Mutating an antibody Fv against a DUF4280 domain-containing protein

The surface covered by this antibody Fv combined strands and loops rich in proline, glycine and hydrophobic side chains, with a few polar groups among them. It belonged to a DUF4280 domain-containing protein from Alphaproteobacteria. All structures and judgments of binding described here were predicted by computation, and none was measured.

Target sequence: MMVFPILTQLTQLQCPHGIPAMMQPSATKVLIDNGLPMLAGDLASIAGCPFTVPPGKPQPCTTSKFATLSGKVFIEGKPAVLQGVADLGISAEQIPGGPLIYALVQAKVIAS

Starting Fv: VH: QITLKESGPTLVKPTQTLTLTCTFSGFSMSENGAIMSWIRQPPGKALEWLASIGWAGLKNYNPSLKSRLTVTKDTSKNQVVLTMTNMDPVDTATYYCARELNILFDYWGQGTLVTVSS VL: DIQMTQSPSSLSTSVGDRVTITCRASQDIAKYLAWYQQKPGKAPKLLIYDATHRESGVASRFSGSGSGTDFTFTISSLQPEDVATYFCQQYALLPYTFGQGTKLEIK

Computed backbone of the complex, before any changes:
Amino acid sequence: MMVFPILTQLTQLQCPHGIPAMMQPSATKVLIDNGLPMLAGDLASIAGCPFTVPPGKPQPCTTSKFATLSGKVFIEGKPAVLQGVADLGISAEQIPGGPLIYALVQAKVIAS
Amino acid sequence: QITLKESGPTLVKPTQTLTLTCTFSGFSMSENGAIMSWIRQPPGKALEWLASIGWAGLKNYNPSLKSRLTVTKDTSKNQVVLTMTNMDPVDTATYYCARELNILFDYWGQGTLVTVSS
Amino acid sequence: DIQMTQSPSSLSTSVGDRVTITCRASQDIAKYLAWYQQKPGKAPKLLIYDATHRESGVASRFSGSGSGTDFTFTISSLQPEDVATYFCQQYALLPYTFGQGTKLEIK
Repeated sequence: MMVFPILTQLTQLQCPHGIPAMMQPSATKVLIDNGLPMLAGDLASIAGCPFTVPPGKPQPCTTSKFATLSGKVFIEGKPAVLQGVADLGISAEQIPGGPLIYALVQAKVIAS
Repeated sequence: QITLKESGPTLVKPTQTLTLTCTFSGFSMSENGAIMSWIRQPPGKALEWLASIGWAGLKNYNPSLKSRLTVTKDTSKNQVVLTMTNMDPVDTATYYCARELNILFDYWGQGTLVTVSS
Repeated sequence: DIQMTQSPSSLSTSVGDRVTITCRASQDIAKYLAWYQQKPGKAPKLLIYDATHRESGVASRFSGSGSGTDFTFTISSLQPEDVATYFCQQYALLPYTFGQGTKLEIK
């Protein structure tokens, strides 16, 4: 059985270019490890990513794309967001910049 | 020209604390979002990622070693410092610093062999 | 942690031969796999990233393929200067983890 941590507002997350992302949970009623959980449709925002593509065109990461939702844990009628291998930083044009880097994820509450 | 150089002691006794410094030139960490990492390789064995620190100061540690590791930076000196406590002979390895740009280790220092013995 | 299992552990073959090395991840890592070359006494050199993309300045005889859990690195025609240890690395999730390597020798 594969289980993964539930993401919360306290998750420390950065884009592939080392810029911190700010978690924007929609949840209001439940805390997981002292943080509001991330629910289906929630994003993290990224400001100040300096990434460019040749020949120097700016293509900064601006938001997250979370790929993994719990099939069993629902909060406020929405699946909880789980940490996943295919989670991406993406540009405003919806172009992936690469996988998100998780610096700190709560490990007390895991789900599938 | 991008260069990375590890410096610090090459011989450490068991239980002592290792401090290694990586001095780099030819880029700044804010340029394209560079992350500096420490990776070691015991003789004849696989590389093991230890720690990283980003421009914004976010740190990542290998969980198996987290209680023994500290990574810091001094951006005014283009330096990143690794501290590893309670060294043991199994920690004998070549220690590399490497630049992680767009999550790829594209430039490595030459490495420094650290031997841990009584 | 994501374990990277590499095979074979060593390989001895002739100049001009095709070399194939495989790497298996313990879970799906999408395309987030790199291949490195490490010559004795030297730091690793990045050859392939995102499973299939050759790094700038890397000879065209080096290639990579695969996605998910199974990945392949190929040298289309072995050259004398290709004697080295080759290893994969996943960068989908921390901690970054490496295969133990394949030592490539010439008969």

The prefixes H: and L: mark the binder's heavy and light chains, and unprefixed residues belong to the target. Numbering is sequential along each chain.

In the starting model, the heavy chain covered the loop from Pro16 to Pro20, where H:Asn102 hydrogen-bonded to His17. The light chain lay against Val85, Leu88, Pro99 and Ile101. Each round modified the current lead, meaning the best design so far, and was judged against it.

Round 1. H:Gly33→Tyr with H:Leu58→Phe was far inferior by the score. The glycine in CDR-H1 had grazed His17, Gly18 and Pro50, while the leucine in CDR-H2 had rested on Gln14 and Pro20. The variant could not be placed reliably on the target, so crowding by the two aromatic rings was only a possible explanation.

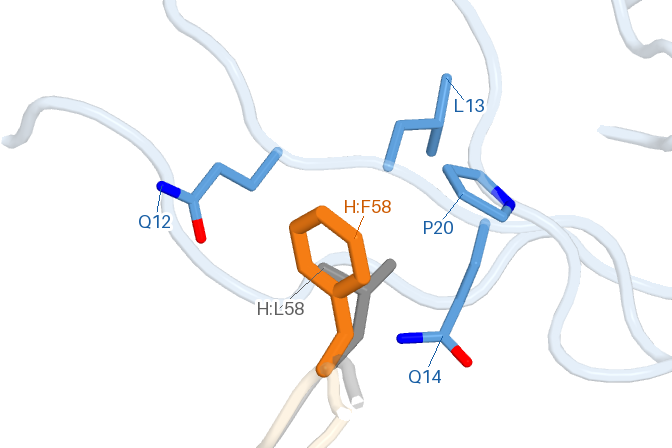
H:Leu58→Phe overlaid on the earlier pose near Gln14 and Pro20, with the old side chain gray, the new one orange and target residues blue. Each close-up shows one of several predicted models, with close polar atoms joined by dashes; the description keeps to bonds found in a majority of the models.

Round 2. H:Gly33→Ala and L:Tyr96→Phe were expected to reduce affinity greatly. The tyrosine in CDR-L3 had only brushed Ile101, yet adding one methyl group and removing one hydroxyl left no dependable binding model. Glycine may have allowed a close approach or a backbone shape that larger residues could not, although its role was not isolated.

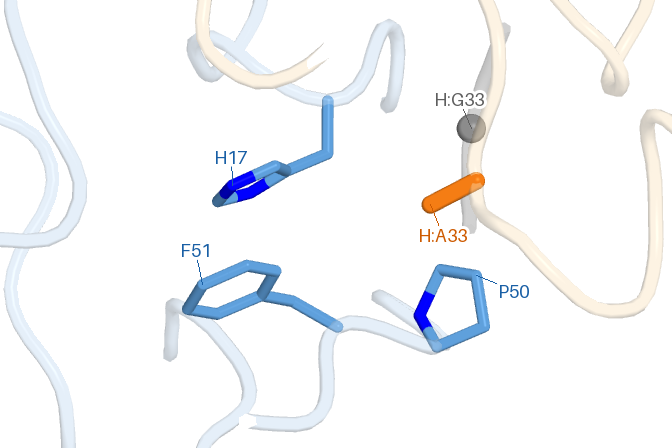
H:Gly33→Ala beside His17, Pro50 and Phe51.

Round 3. Combining H:Leu58→Arg with L:Tyr96→Gly gave a much inferior score. A long, charged side chain replaced the leucine against Gln14 and Pro20, and the ring near Ile101 disappeared. Either change could have disturbed packing, but the new contacts were uncertain.

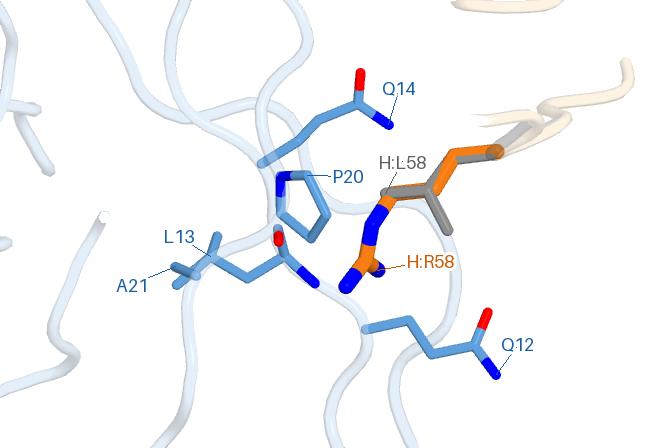
H:Leu58→Arg overlaid on the earlier pose near Gln14, Pro20 and Ala21.

Round 4. H:Asn102→Gln plus L:Tyr96→Thr was predicted to reduce affinity sharply. The asparagine in CDR-H3 had hydrogen-bonded to His17 and lain against both that ring and Phe51. Glutamine carries the same amide one carbon farther out, which may have spoiled the fit, though no trustworthy pose emerged to show it.

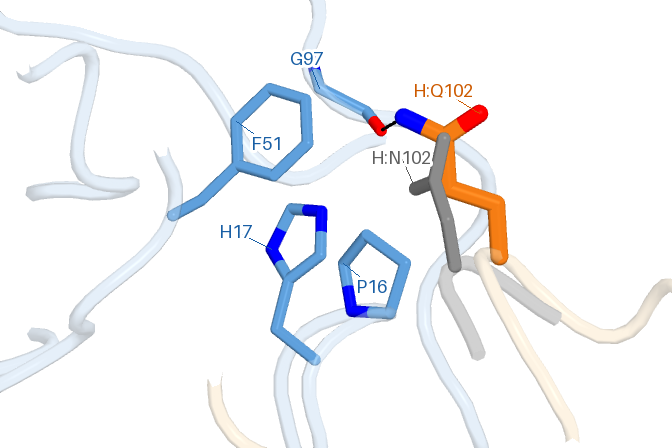
H:Asn102→Gln among Pro16, His17, Phe51 and Gly97.

Round 5. With H:Leu58→Gln and H:Asn102→Ser, the design was inferior by the score. Serine may have been too short to reach His17, and glutamine offered Pro20 a more polar neighbor than leucine had. The variant's position on the target remained unresolved.

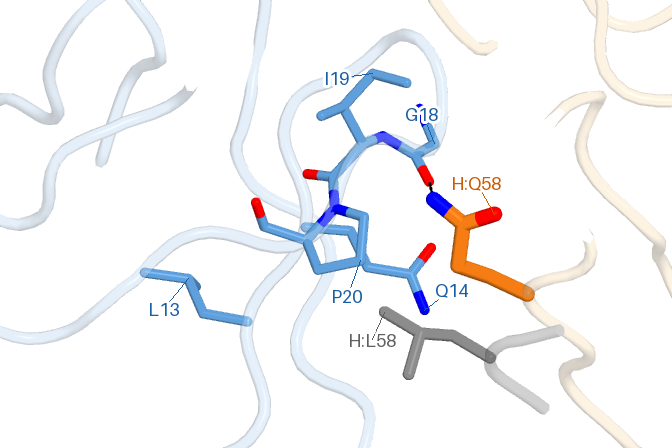
H:Leu58→Gln near Gln14, Gly18 and Pro20.

Round 6. H:Asn102→Thr and L:Leu94→Met brought a large expected reduction in affinity. Threonine removed the amide that had bonded to His17, while flexible methionine replaced a leucine seated on Ile101. Without a credible model of the complex, neither effect could be confirmed.

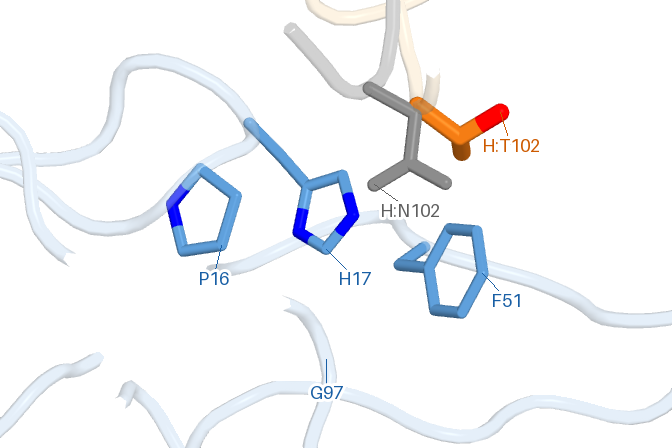
H:Asn102→Thr overlaid on the earlier pose beside His17 and Phe51.

Round 7. The pair H:Asn60→His and L:Tyr91→Phe proved far inferior by the score. The asparagine in CDR-H2 had sat against Ala103, and the tyrosine had skimmed Pro99. A ring may have been too bulky beside the target's strand, but the prediction settled on no clear arrangement.

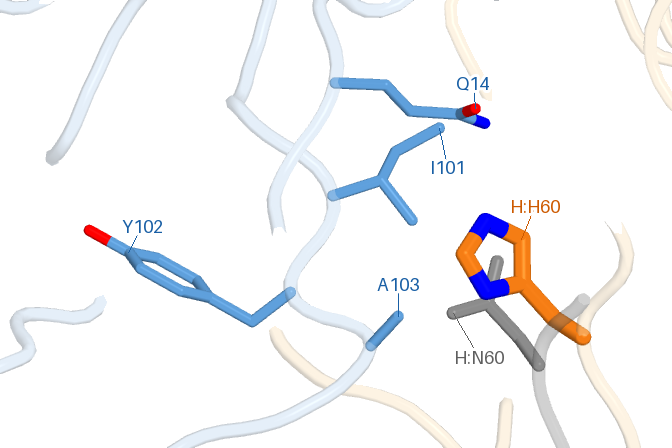
H:Asn60→His near Gln14, Ile101 and Ala103.

Round 8. H:Asn32→Asp together with H:Asn102→Arg was expected to reduce affinity substantially. H:Asn32 had made glancing contact with His17, Pro50 and Thr52. Both mutations put charge beside a largely uncharged patch, and arginine also displaced the amide partner of His17. These were plausible costs, although the bound geometry was undetermined.

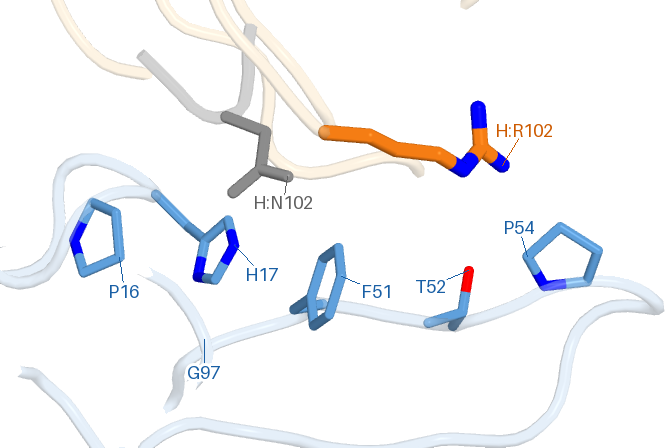
H:Asn102→Arg beside His17, Phe51 and Thr52.

Round 9. H:Asn32→Asp, this time with L:Tyr32→Phe, was inferior by the score. The tyrosine in CDR-L1 had covered Leu88 and Pro99, and phenylalanine kept its ring without the hydroxyl. No reliable pose was available to distinguish that loss from the added heavy-chain charge.

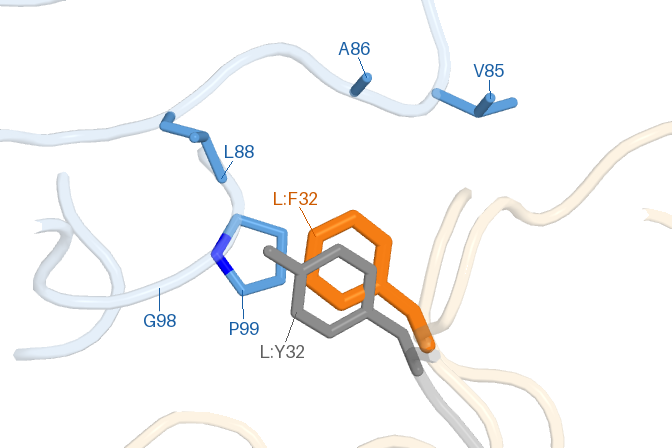
L:Tyr32→Phe near Val85, Leu88 and Pro99.

Round 10. For H:Gly33→Glu with H:Leu58→Ile, predicted affinity fell steeply. Glutamate brought bulk and charge close to His17 and Pro50, while isoleucine moved the side-chain branch beside Pro20. The new contacts could not be established, but the result again suggested little room at H:Gly33.

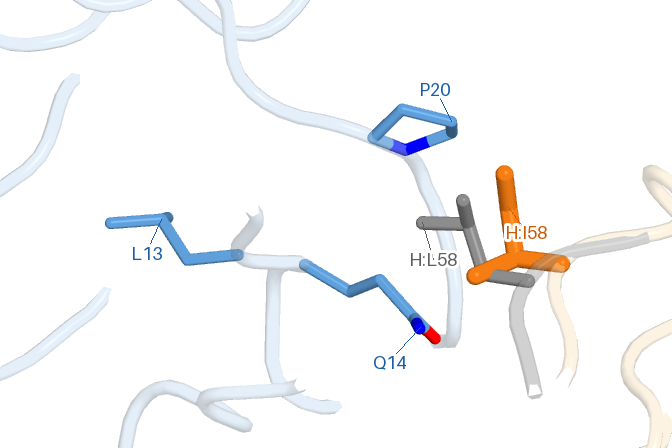
H:Leu58→Ile beside Leu13, Gln14 and Pro20.

Round 11. H:Asn102→Arg and L:Tyr32→Phe were together expected to reduce affinity. The amide facing His17 and the hydroxyl of the ring over Leu88 were both removed, and the binding mode became uncertain. The contacts did not explain why the decline was milder than in round 8.

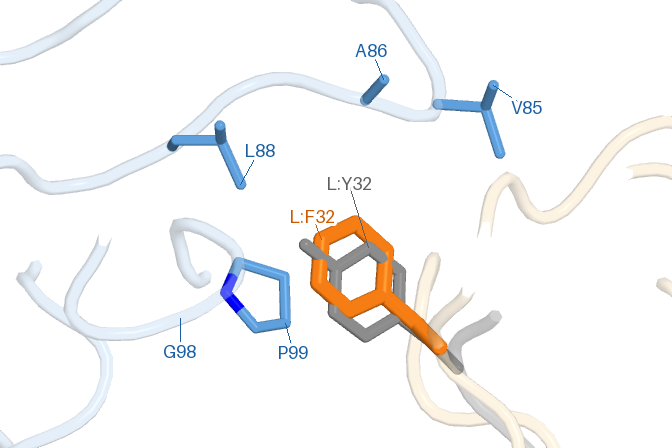
L:Tyr32→Phe with Val85, Ala86, Leu88 and Pro99.

Round 12. H:Asn32→Asp paired with H:Ile103→Gly scored as far inferior. The isoleucine in CDR-H3 had spanned Pro16, Pro99 and Ile101. Glycine probably left that hydrophobic patch uncovered and loosened the loop, though no convincing complex was obtained. The starting design remained the current lead.

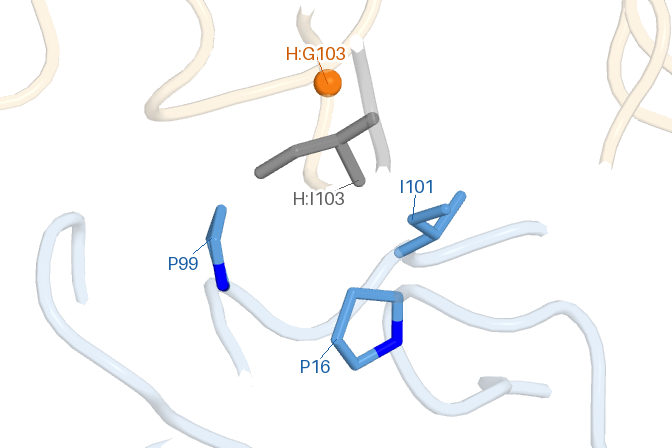
H:Ile103→Gly facing Pro16, Pro99 and Ile101.

Round 13. H:Ile35→Leu with L:Tyr32→Trp was superior by the score and became the current lead. Isoleucine in CDR-H1 had rested on Gly18, whereas leucine reached His17 as well. Tryptophan preserved the packing against Leu88 and Pro99 and added a hydrogen bond to the Val85 backbone, as suits a broad ring bearing an NH donor. Elsewhere, H:Asn60 gained a hydrogen bond to Gln14, and H:Ala56 lost its packing against Pro20. Either mutation, or both, could have supplied the benefit.

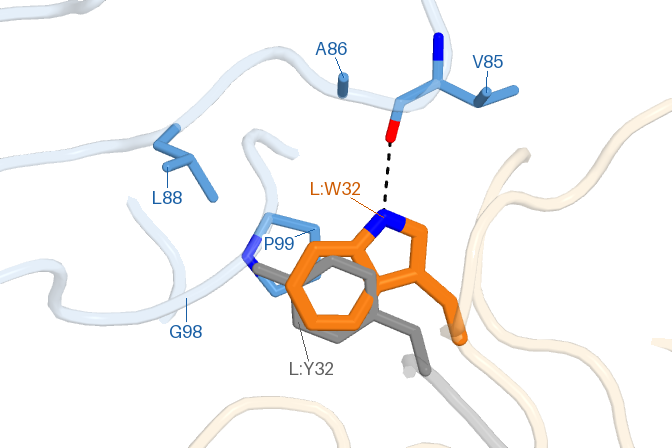
L:Tyr32→Trp near Val85, Leu88 and Pro99.

Round 14. H:Ser30→Gly and H:Asn60→Ser were expected to reduce affinity relative to the new lead. The first position stayed in faint contact with Pro50. At the second, the shorter serine lost the hydrogen bond to Gln14 and merely grazed Gln14, Ile101 and Ala103. H:Asn32 gained a bond to the Thr52 backbone and H:Trp55 settled against Ile19, but these contacts apparently did not compensate.

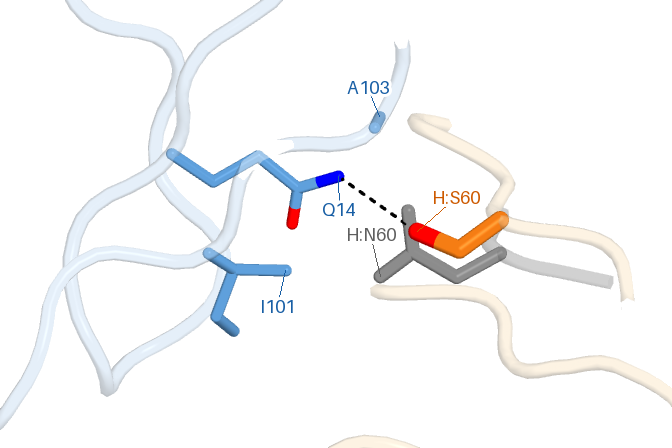
H:Asn60→Ser beside Gln14, Ile101 and Ala103.

Round 15. The reversion H:Leu35→Ile, joined by H:Asn102→Arg, was far inferior by the score. Both original residues had engaged His17, leucine through packing and asparagine through a hydrogen bond. Changing them together may have undermined recognition of that loop, and the variant could not be positioned with confidence.

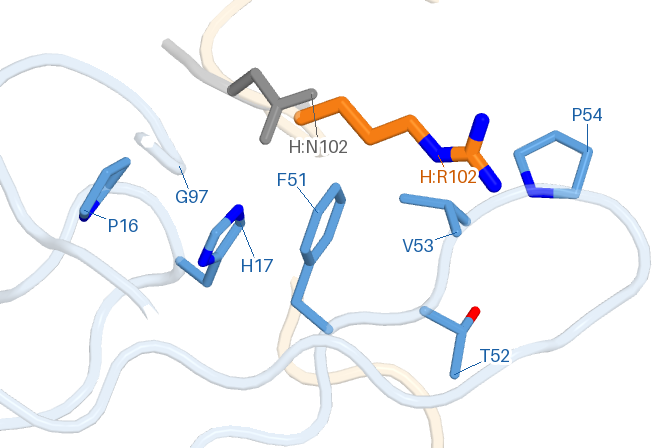
H:Asn102→Arg near His17, Phe51 and Gly97.

Round 16. H:Asn60→Met plus L:Ile29→Thr greatly reduced the expected affinity. Methionine lacked the amide that had bonded to Gln14, while the isoleucine in CDR-L1 had scarcely reached Val85 and may instead have supported its own loop. Both explanations stayed tentative because the modelled complex was unreliable.

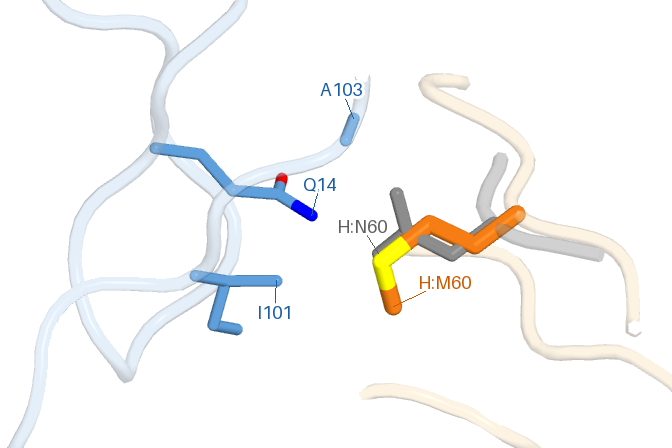
H:Asn60→Met near Gln14, Ile101 and Ala103.

Round 17. H:Leu58→Ser and H:Glu100→Gln were expected to enhance affinity greatly, and both entered the current lead. Serine exchanged leucine's packing against Gln14 and Pro20 for a hydrogen bond to the Gly18 backbone, which a small hydroxyl side chain can approach closely. Neither H:Glu100 nor its replacement made persistent contact with the target. Removing that charge might nevertheless have helped CDR-H3 indirectly, so the gain could not be assigned to serine alone.

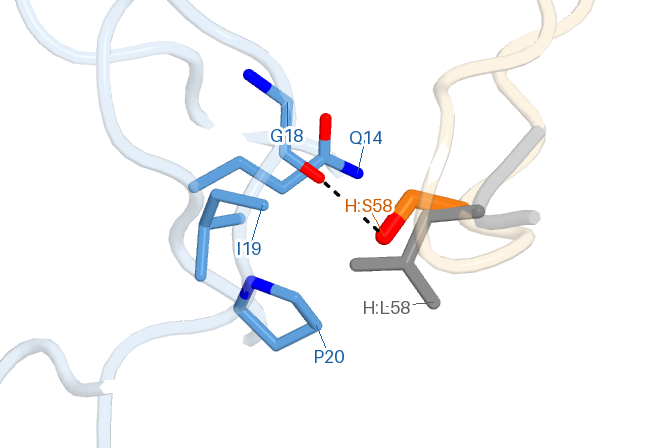
H:Leu58→Ser beside Gln14, Gly18, Ile19 and Pro20.

Round 18. H:Asn32→Thr with H:Asn102→Gln was far inferior by the score and was not retained. Threonine stayed at the fringe, brushing Pro50, Phe51 and Thr52 where asparagine had brushed His17, Phe51 and Thr52. Glutamine lay against His17 and Phe51, but its hydrogen bond went to the Gly97 backbone instead of His17. This suggested that the identity of the bonding partner mattered, although threonine may have shared the cost.

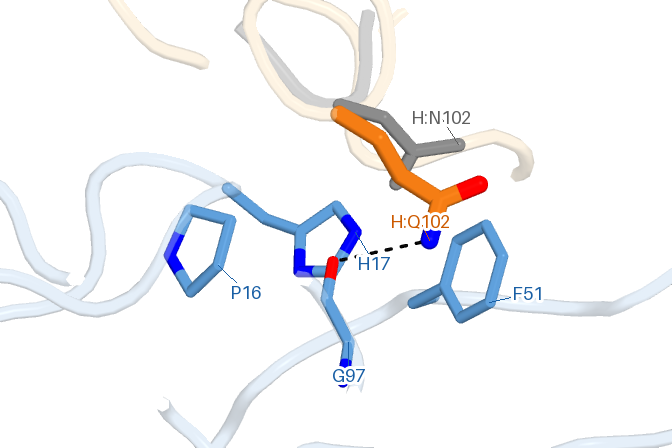
H:Asn102→Gln with His17, Phe51 and Gly97.

The best design overall came from round 17 and carried H:Ile35→Leu, H:Leu58→Ser, H:Glu100→Gln and L:Tyr32→Trp. It was far superior to the start by the score, and its interface was predicted with confidence.

Final Fv: VH: QITLKESGPTLVKPTQTLTLTCTFSGFSMSENGALMSWIRQPPGKALEWLASIGWAGSKNYNPSLKSRLTVTKDTSKNQVVLTMTNMDPVDTATYYCARQLNILFDYWGQGTLVTVSS VL: DIQMTQSPSSLSTSVGDRVTITCRASQDIAKWLAWYQQKPGKAPKLLIYDATHRESGVASRFSGSGSGTDFTFTISSLQPEDVATYFCQQYALLPYTFGQGTKLEIK

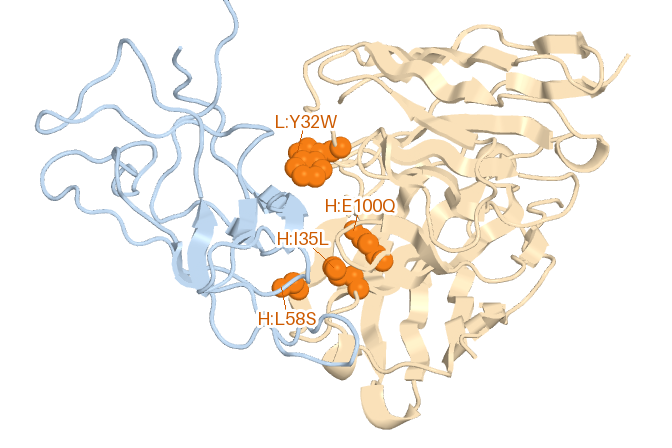
The final complex, with the target pale blue, the binder pale orange and side chains that differ from the start as orange spheres.

On this target, the predictions favored short, neutral hydrogen-bonding side chains along the stretch from Gln14 to Gly18: H:Asn60 for Gln14, H:Asn102 for His17 and H:Ser58 for the Gly18 backbone, with H:Leu35 packed alongside. Over the hydrophobic patch they favored nonpolar cover, with H:Ile103 on Pro16, Pro99 and Ile101, L:Leu94 on Ile101, and L:Ala92 and L:Leu93 on Val85. L:Trp32 served both purposes, covering Leu88 and Pro99 while bonding to the Val85 backbone.

The predictions disfavored every variant that replaced H:Asn102, H:Asn60 or L:Tyr96, enlarged H:Gly33, put a negative charge at H:Asn32 or removed the side chain of H:Ile103. Because the mutations always came in pairs, these preferences were firmer for the combinations tested than for any single residue.